The surface this binder covers is a mixed patch on a DUF1883 domain-containing protein from Propionispira. It takes in a short helical stretch, a loop with aromatic side chains, some residues on strands and a loop rich in glycine. The binder is a nanobody of 123 residues.

The target sequence is: MNFIKYDLGPVAGGNKVRVTLDIQANVMLMDRMNFSLYNDSLAFKYFGGYYKNSPVTIDVPDTDHWYVIIDLGGAAGPVKTTCSVIS

The starting nanobody is: QVQLQESGGGLVQAGGSLRLTCALSERLDDDWSLGWFRQPPGKEREFVASLNWGFGRTHYTDSVKGRFTISRDNAENTLYLQMNSLKTEDTAVYYCAATPNFYGFSEGDYDYWGQGTQVTVSS

Predicted starting complex, target first:
């Protein structure tokens, strides 16, 4: 499965993640366990969704090791992205 | 509002197969997900499998992966669940469900529900 992964490492709850996109995409914040489930095509939990506009902001709900995953829902093609943690 | 109707349930022996069908009352957009849930006797309703309607991406609960296959037919506006190598633990009422999100894996993620079809697996 094709996706872009940003490994954010430890991020404190209350911060936000800001993502920029040049095409509509799924932008999903998930912890380490749920990234493993996503990668194995199993049920997983995430924050975020499918976004048609950029930039995207997602609240970080808890202090944890976080990943941001960007996928096109099955569509093919290049996508230009940036990802940063902001407060 | 989309309406969902399950069919294809019944009694089957362990090791057997069964195919469930979920008819949709209207066409769905690419960003919708369809799922199958089940409620075993005396237990809460649990996630089985989901499919993104537009792109056909699938996800499964671990206990059914490799045995169950979720699929769709866009022309017939229909969702399927092929259940192979059935076990007595698969006995449940099976529900199809829909939500306008790419990914949904819990009961609370889904907005529209069918009435359910009984699957009974005997030893």
């Amino acid at each position: 499965m094709n996706f872009i992964k940003y490994d954010l490492g430890p991020v404190a709850g209350g911060n936000k993640v800001r993502v920029t996109l040049d095409i509509q995409a799924n932008v999903m914040l998930m912890d380490r366990m749920n990234f493993s489930l996503y990668n194995d095509s199993l049920a997983f939990k995430y924050f975020g969704g499918y976004y048609k506009n950029s930039p995207v902001t997602i609240d970080v709900p808890d202090t944890d090791h976080w990943y941001v995953i960007i996928d096109l829902g099955g569509a093919a093609g290049p996508v230009k992205t940036t990802c940063s943690v902001i407060s | 509002q989309v309406q969902l109707q399950e069919s294809g349930g019944g009694l089957v022996q362990a090791g057997g197969s069964l195919r469930l069908t979920c008819a949709l009352s209207e066409r769905l957009d690419d960003d919708w997900s369809l799922g199958w849930f089940r409620q075993p006797p005396g237990k809460e309703r649990e996630f089985v499998a989901s499919l993104n309607w537009g792109f056909g991406r699938t996800h499964y609960t671990d206990s059914v992966k490799g045995r169950f296959t979720i699929s769709r037919d866009n022309a017939e506006n229909t969702l399927y669940l092929q259940m192979n190598s059935l076990k007595t633990e698969d006995t449940a009422v099976y529900y199809c469900a829909a939500t306008p999100n790419f990914y949904g894996f819990s009961e609370g993620d889904y907005d529209y529900w069918g009435q359910g079809t009984q699957v009974t697996v005997s030893s």

Numbering runs sequentially along each chain and follows no antibody scheme. On the target, Y38 and D40 are helical, and N26, M28 and D71 lie on strands. The loops supply M1, the run from S41 to F44, Y46, and G73, G74 and A75.

Every structure and every effect on binding here comes from computer prediction, and none from an experiment. All mutations are in the binder, and we compare each mutant with the baseline, the best design so far. We begin with a design that cannot be placed on the target with confidence.

## Mutant 1: F55Y and F102L

The mutant with F55Y and F102L is predicted to bind the target worse. It adds a hydroxyl to a ring in CDR2 and swaps a ring in CDR3 for a branched aliphatic side chain. Neither design has a reliable pose, so contacts cannot tell us which change matters.

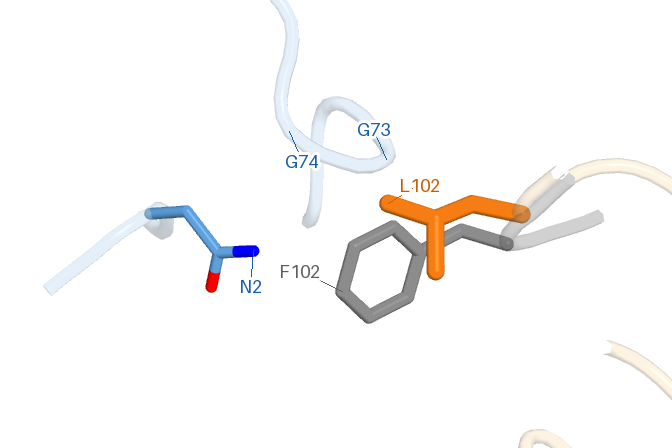
F102L near target N2, G73 and G74, with the old binder laid onto the new pose, the old side chain in gray, the new one in orange and target residues in blue. The close-ups each come from a single predicted structure, whose polar contacts are dashed; the text goes by what most predictions agree on, which may be fewer bonds.

## Mutant 2: Y103M

Under Y103M, the predicted affinity moves downward. A flexible methionine replaces a flat aromatic side chain in CDR3. The ring may be worth having, but the placement is uncertain before and after, so we have no contacts to support that idea.

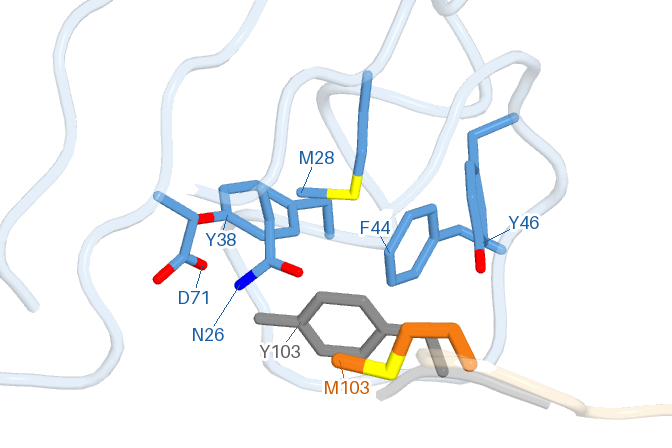
Y103M with target N26, M28, Y38, F44, Y46 and D71.

## Mutant 3: N101L and Y103F

The computed effect of N101L and Y103F on binding is a large improvement, and this mutant becomes the baseline. At last we have a pose to read. Binder F103 nestles against target N26, M28, F44, Y46 and D71, and its backbone hydrogen-bonds to Y46. L101, also in CDR3, makes no consistent contact with the target.

A methionine and aromatic rings are natural neighbors for phenylalanine, which has no hydroxyl to satisfy on burial. But L101 could be shaping the loop, and since the mutations arrive together, we cannot divide the credit.

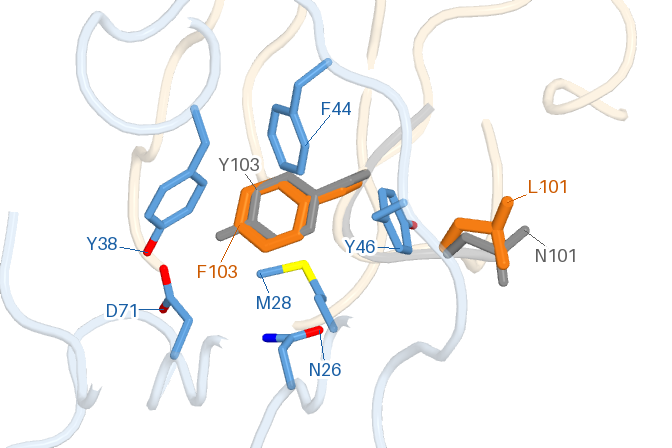
Y103F and N101L with target N26, M28, Y38, F44, Y46 and D71.

## Mutant 4: F55L

At a glance, F55L seems to hurt predicted binding badly. Binder F55 lies against target G73 and G74, whereas leucine reaches only G73. Binder F102 also loses G73, and a new hydrogen bond from binder R57 to the backbone of target N2 does not make up the difference. Glycines leave their backbone exposed, and a flat ring probably covers it better than a branched side chain can.

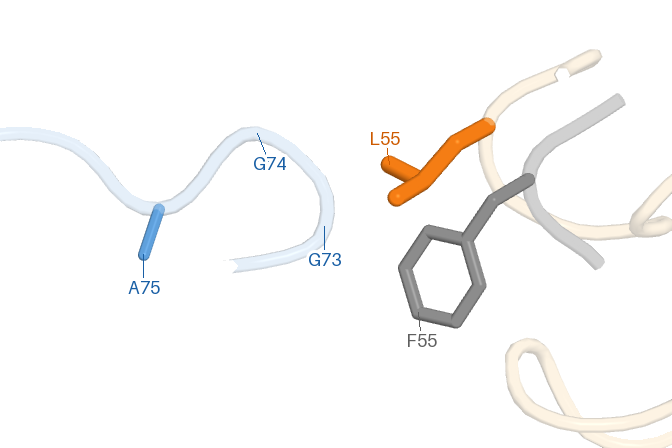
F55L with target G73, G74 and A75.

## Mutant 5: S33A and F55L

Between the baseline and the mutant with S33A and F55L, the predictions favor the baseline by a wide margin. S33, in CDR1, has no stable target contact to lose, while F55 gives up its ring over the target glycines. The pose becomes unreliable. F55L is costly alone, so this pair says little about S33A.

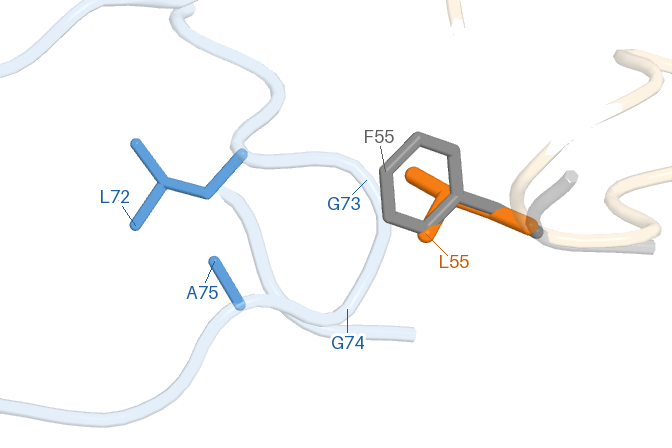
F55L with target L72, G73, G74 and A75.

## Mutant 6: F102N

With F102N on the binder, predicted affinity falls far below the baseline. F102 rests on target N26 and G73, linking a strand to the glycine loop. Asparagine is smaller and polar, and likely cannot cover that span. This mutant has no dependable placement.

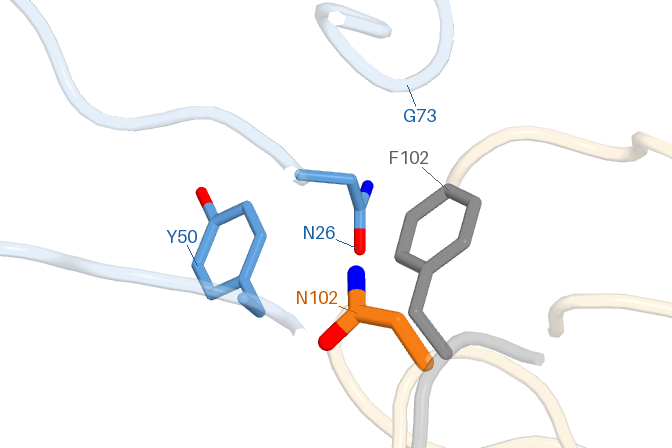
F102N, with the mutant laid onto the earlier design's pose, near target N26, Y50 and G73.

## Mutant 7: S33A

The S33A mutant is predicted to bind much worse. Only a hydroxyl goes, from a residue with no regular target contact, yet confidence in the pose goes with it. The contacts do not explain this. The serine may support the binder's own loops.

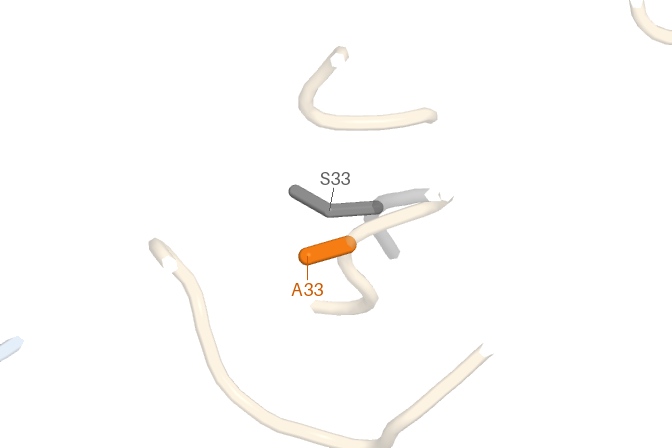
S33A, with no target residue close enough to be drawn.

## Mutant 8: F55L and F102N

Under F55L and F102N together, the computed affinity drops sharply. Both rings that meet target G73 in the baseline are gone, and no trustworthy pose remains. Each mutation is damaging alone, and neither rescues the other.

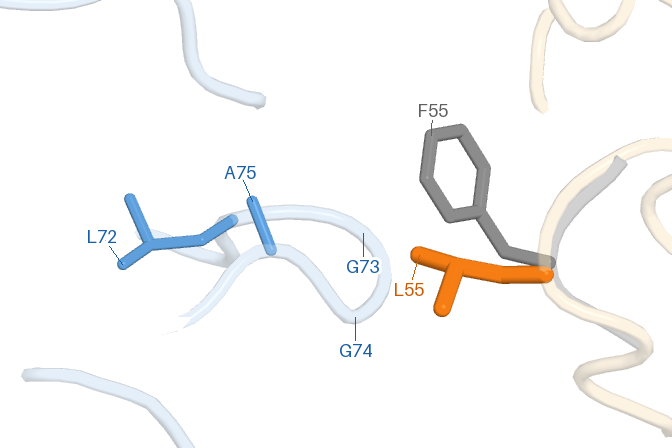
F55L, with the mutant laid onto the earlier design's pose, near target L72, G73, G74 and A75.

## Mutant 9: F102N and G104A

The modelled effect of F102N and G104A is a large reduction in binding. The ring against target N26 and G73 is removed, and a methyl group is added to a CDR3 glycine that has no lasting target contact. The placement is again uncertain, and F102N alone could account for the result.

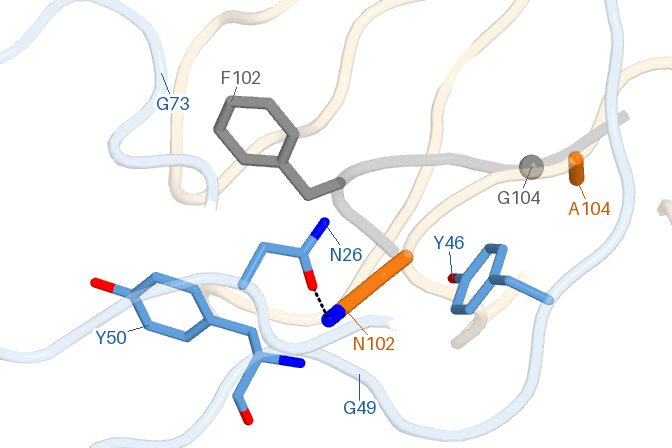
F102N and G104A with target N26, Y46, G49, Y50 and G73.

## Mutant 10: W32Y

W32Y seems to help predicted binding, and it joins N101L and Y103F in the baseline. Neither tryptophan nor tyrosine at this CDR1 position touches the target consistently, so the contacts offer no explanation. Perhaps the smaller ring fits better among the binder's loops.

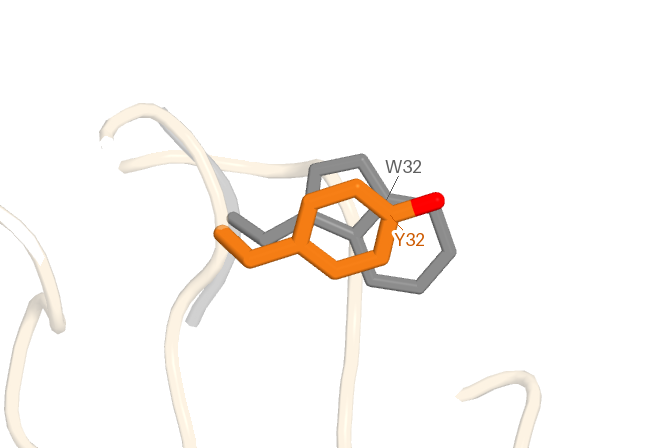
W32Y, with no target residue close enough to be drawn.

## Mutant 11: F102N

Set the new baseline beside its F102N mutant, and the baseline is by far the better predicted binder. This time we can see the contacts. N102 still touches target N26 and even hydrogen-bonds to it, but it loses G73, and binder F55 loses G74. A hydrogen bond that competes with water is apparently poor payment for the ring's coverage of the glycine loop.

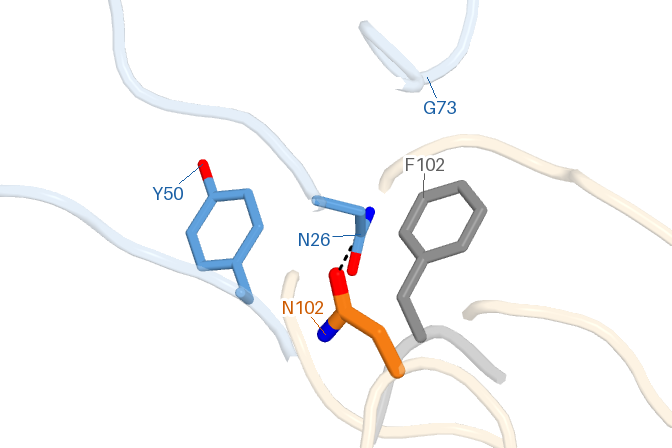
F102N with target N26, Y50 and G73.

## Mutant 12: F102N and G104A

With F102N and G104A on this baseline, predicted affinity decreases. As before, N102 hydrogen-bonds to target N26 and leaves G73, and binder F55 slips off G74. A104, like the glycine, makes no steady contact. The loss is milder than with F102N alone, so alanine may help by stiffening the loop, though the contacts do not show why.

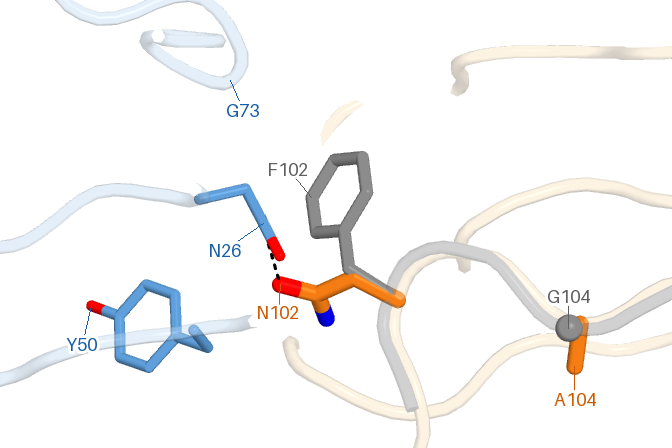
F102N and G104A with target N26, Y50 and G73.

## Mutant 13: F105Y

The F105Y mutant is expected to bind far worse. F105, in CDR3, sits against target A43 and F44, both nonpolar. Tyrosine keeps the ring, yet the mutant can no longer be placed confidently. Its hydroxyl may lack either room or a hydrogen-bonding partner here.

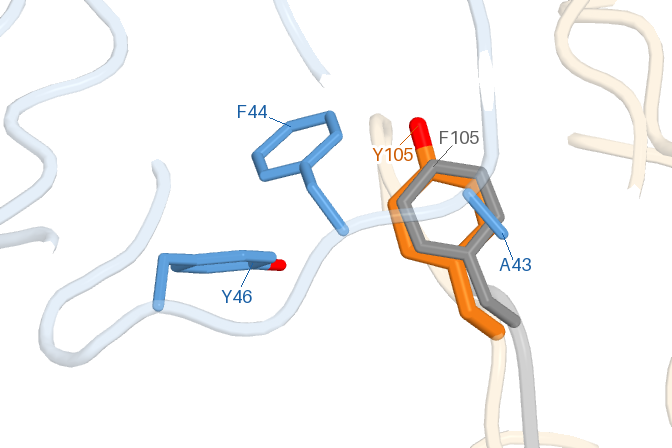
F105Y with target A43, F44 and Y46.

## Mutant 14: F55Q and H59Q

Under F55Q and H59Q, the modelled affinity moves steeply downward. In the baseline, these CDR2 residues cover different areas: F55 lies on target G73 and G74, and H59 on S41, L42 and F44. Flexible, polar glutamines replace both flat rings, and the pose is no longer credible. We cannot say how much of the loss belongs to each.

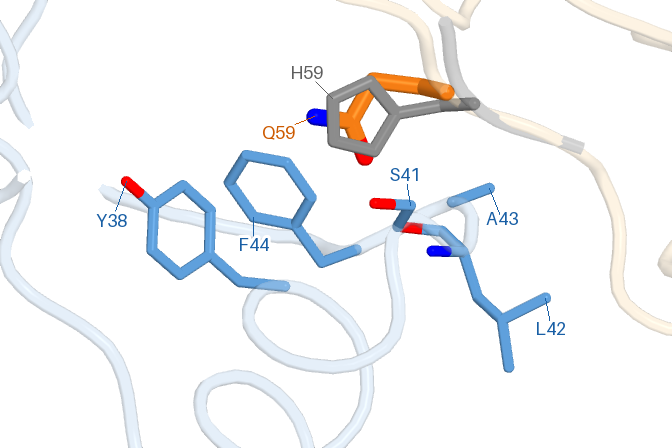
H59Q with target Y38, S41, L42, A43 and F44.

## Mutant 15: S33A

Judged against the baseline that carries Y32, the predicted effect of S33A is again a large reduction. Neither serine nor alanine holds a contact with the target, but binder F55 loses target G74. That fits an indirect role, with S33 helping to position CDR2, although the mechanism remains a guess.

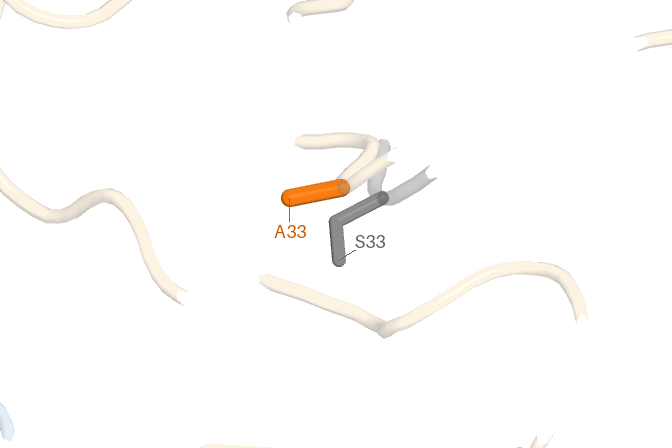
S33A, with no target residue close enough to be drawn.

## Mutant 16: N52S and F102P

N52S with F102P seems to hurt computed binding severely. Position 52, in CDR2, has no persistent target contact either way. P102 keeps target N26 but trades G73 for G49. Binder F55 leaves G74 and picks up N26, Y50 and L72, while binder F103 loses N26.

So new contacts need not mean a better design. Proline removes the aromatic ring and constrains the backbone, which could drive this rearrangement, but N52S may contribute too.

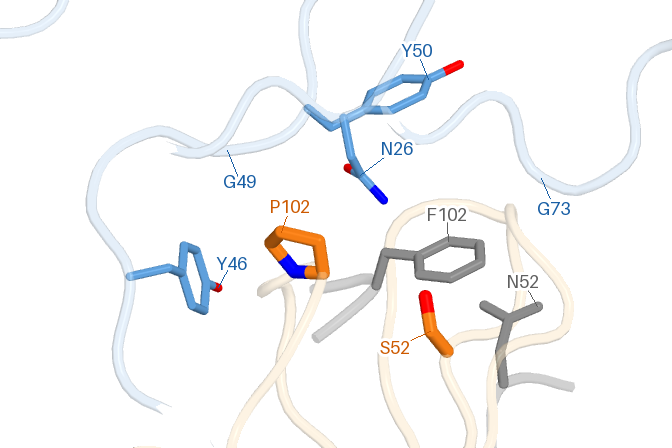
F102P and N52S with target N26, Y46, G49, Y50 and G73.

## Mutant 17: W53L

Between the baseline and the W53L mutant, neither is the better predicted binder, and the baseline stays. Neither side chain keeps contact with the target. This CDR2 ring appears dispensable, although it sits close in sequence to F55.

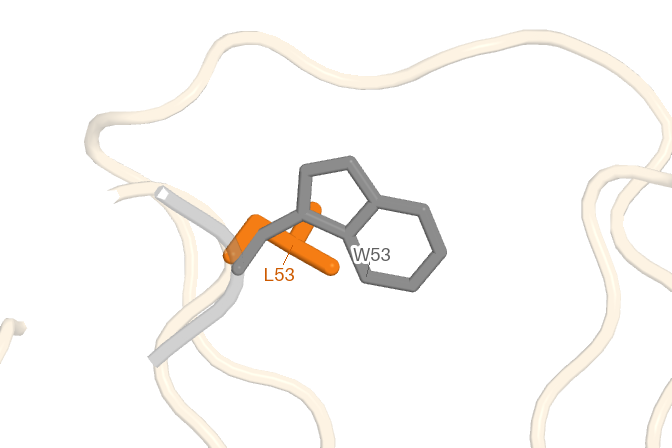
W53L, with no target residue close enough to be drawn.

## Mutant 18: F103L

With F103L on the binder, predicted affinity decreases greatly. In this baseline, F103 fits against target N26, M28, F44 and Y46, with its backbone hydrogen-bonded to Y46. Leucine is also hydrophobic and could in principle make that backbone bond, yet the pose becomes doubtful. Methionine also did worse than tyrosine in the starting design, so the site probably wants an aromatic shape.

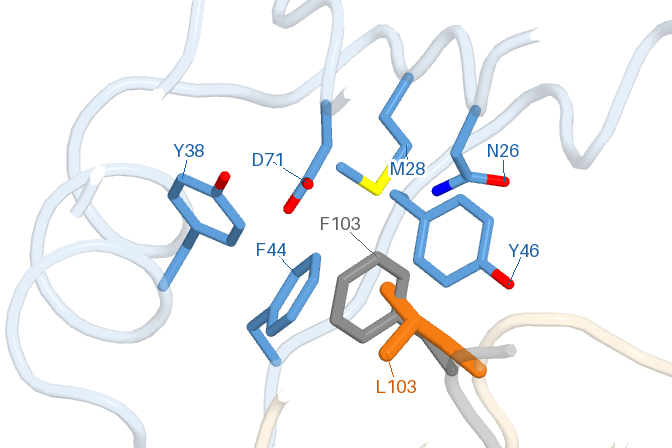
F103L with target N26, M28, Y38, F44, Y46 and D71.

## What this target wants

The best design overall is mutant 10, which carries W32Y, N101L and Y103F. It is predicted to bind far better than the start, and its modelled interface is moderately confident.

Its sequence is: QVQLQESGGGLVQAGGSLRLTCALSERLDDDYSLGWFRQPPGKEREFVASLNWGFGRTHYTDSVKGRFTISRDNAENTLYLQMNSLKTEDTAVYYCAATPLFFGFSEGDYDYWGQGTQVTVSS

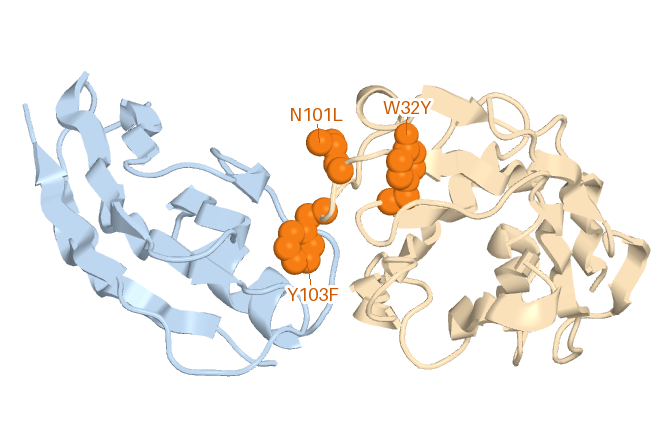
The whole final complex, with the target in pale blue, the binder in pale orange and the side chains that differ from the start as orange spheres.

The predictions favor phenylalanine at four binder positions. F103 occupies the site formed by target N26, M28, F44 and Y46, and F105 covers A43 and F44. F102 spans N26 and G73, while F55 lies across G73 and G74.

Around them, binder H59 meets target S41, L42 and F44, and binder R57 touches M1 and forms a salt bridge with D71. The framework contributes too: F47 rests on target A43, Y60 makes backbone-to-backbone hydrogen bonds with S41 and A43, and K65 touches L42 and hydrogen-bonds to the backbone of D40. None of these binder residues is mutated alone, so their individual worth is unknown.

Away from direct contact, the predictions favor tyrosine over tryptophan at 32 and serine over alanine at 33, and they tolerate leucine at 53. L101 stays, with its own contribution unresolved. They disfavor leucine at 55 or 103, asparagine at 102 even when it gains a hydrogen bond, and an added hydroxyl at 105. Above all, they favor flat, nonpolar rings against the target's aromatic residues and glycine loop.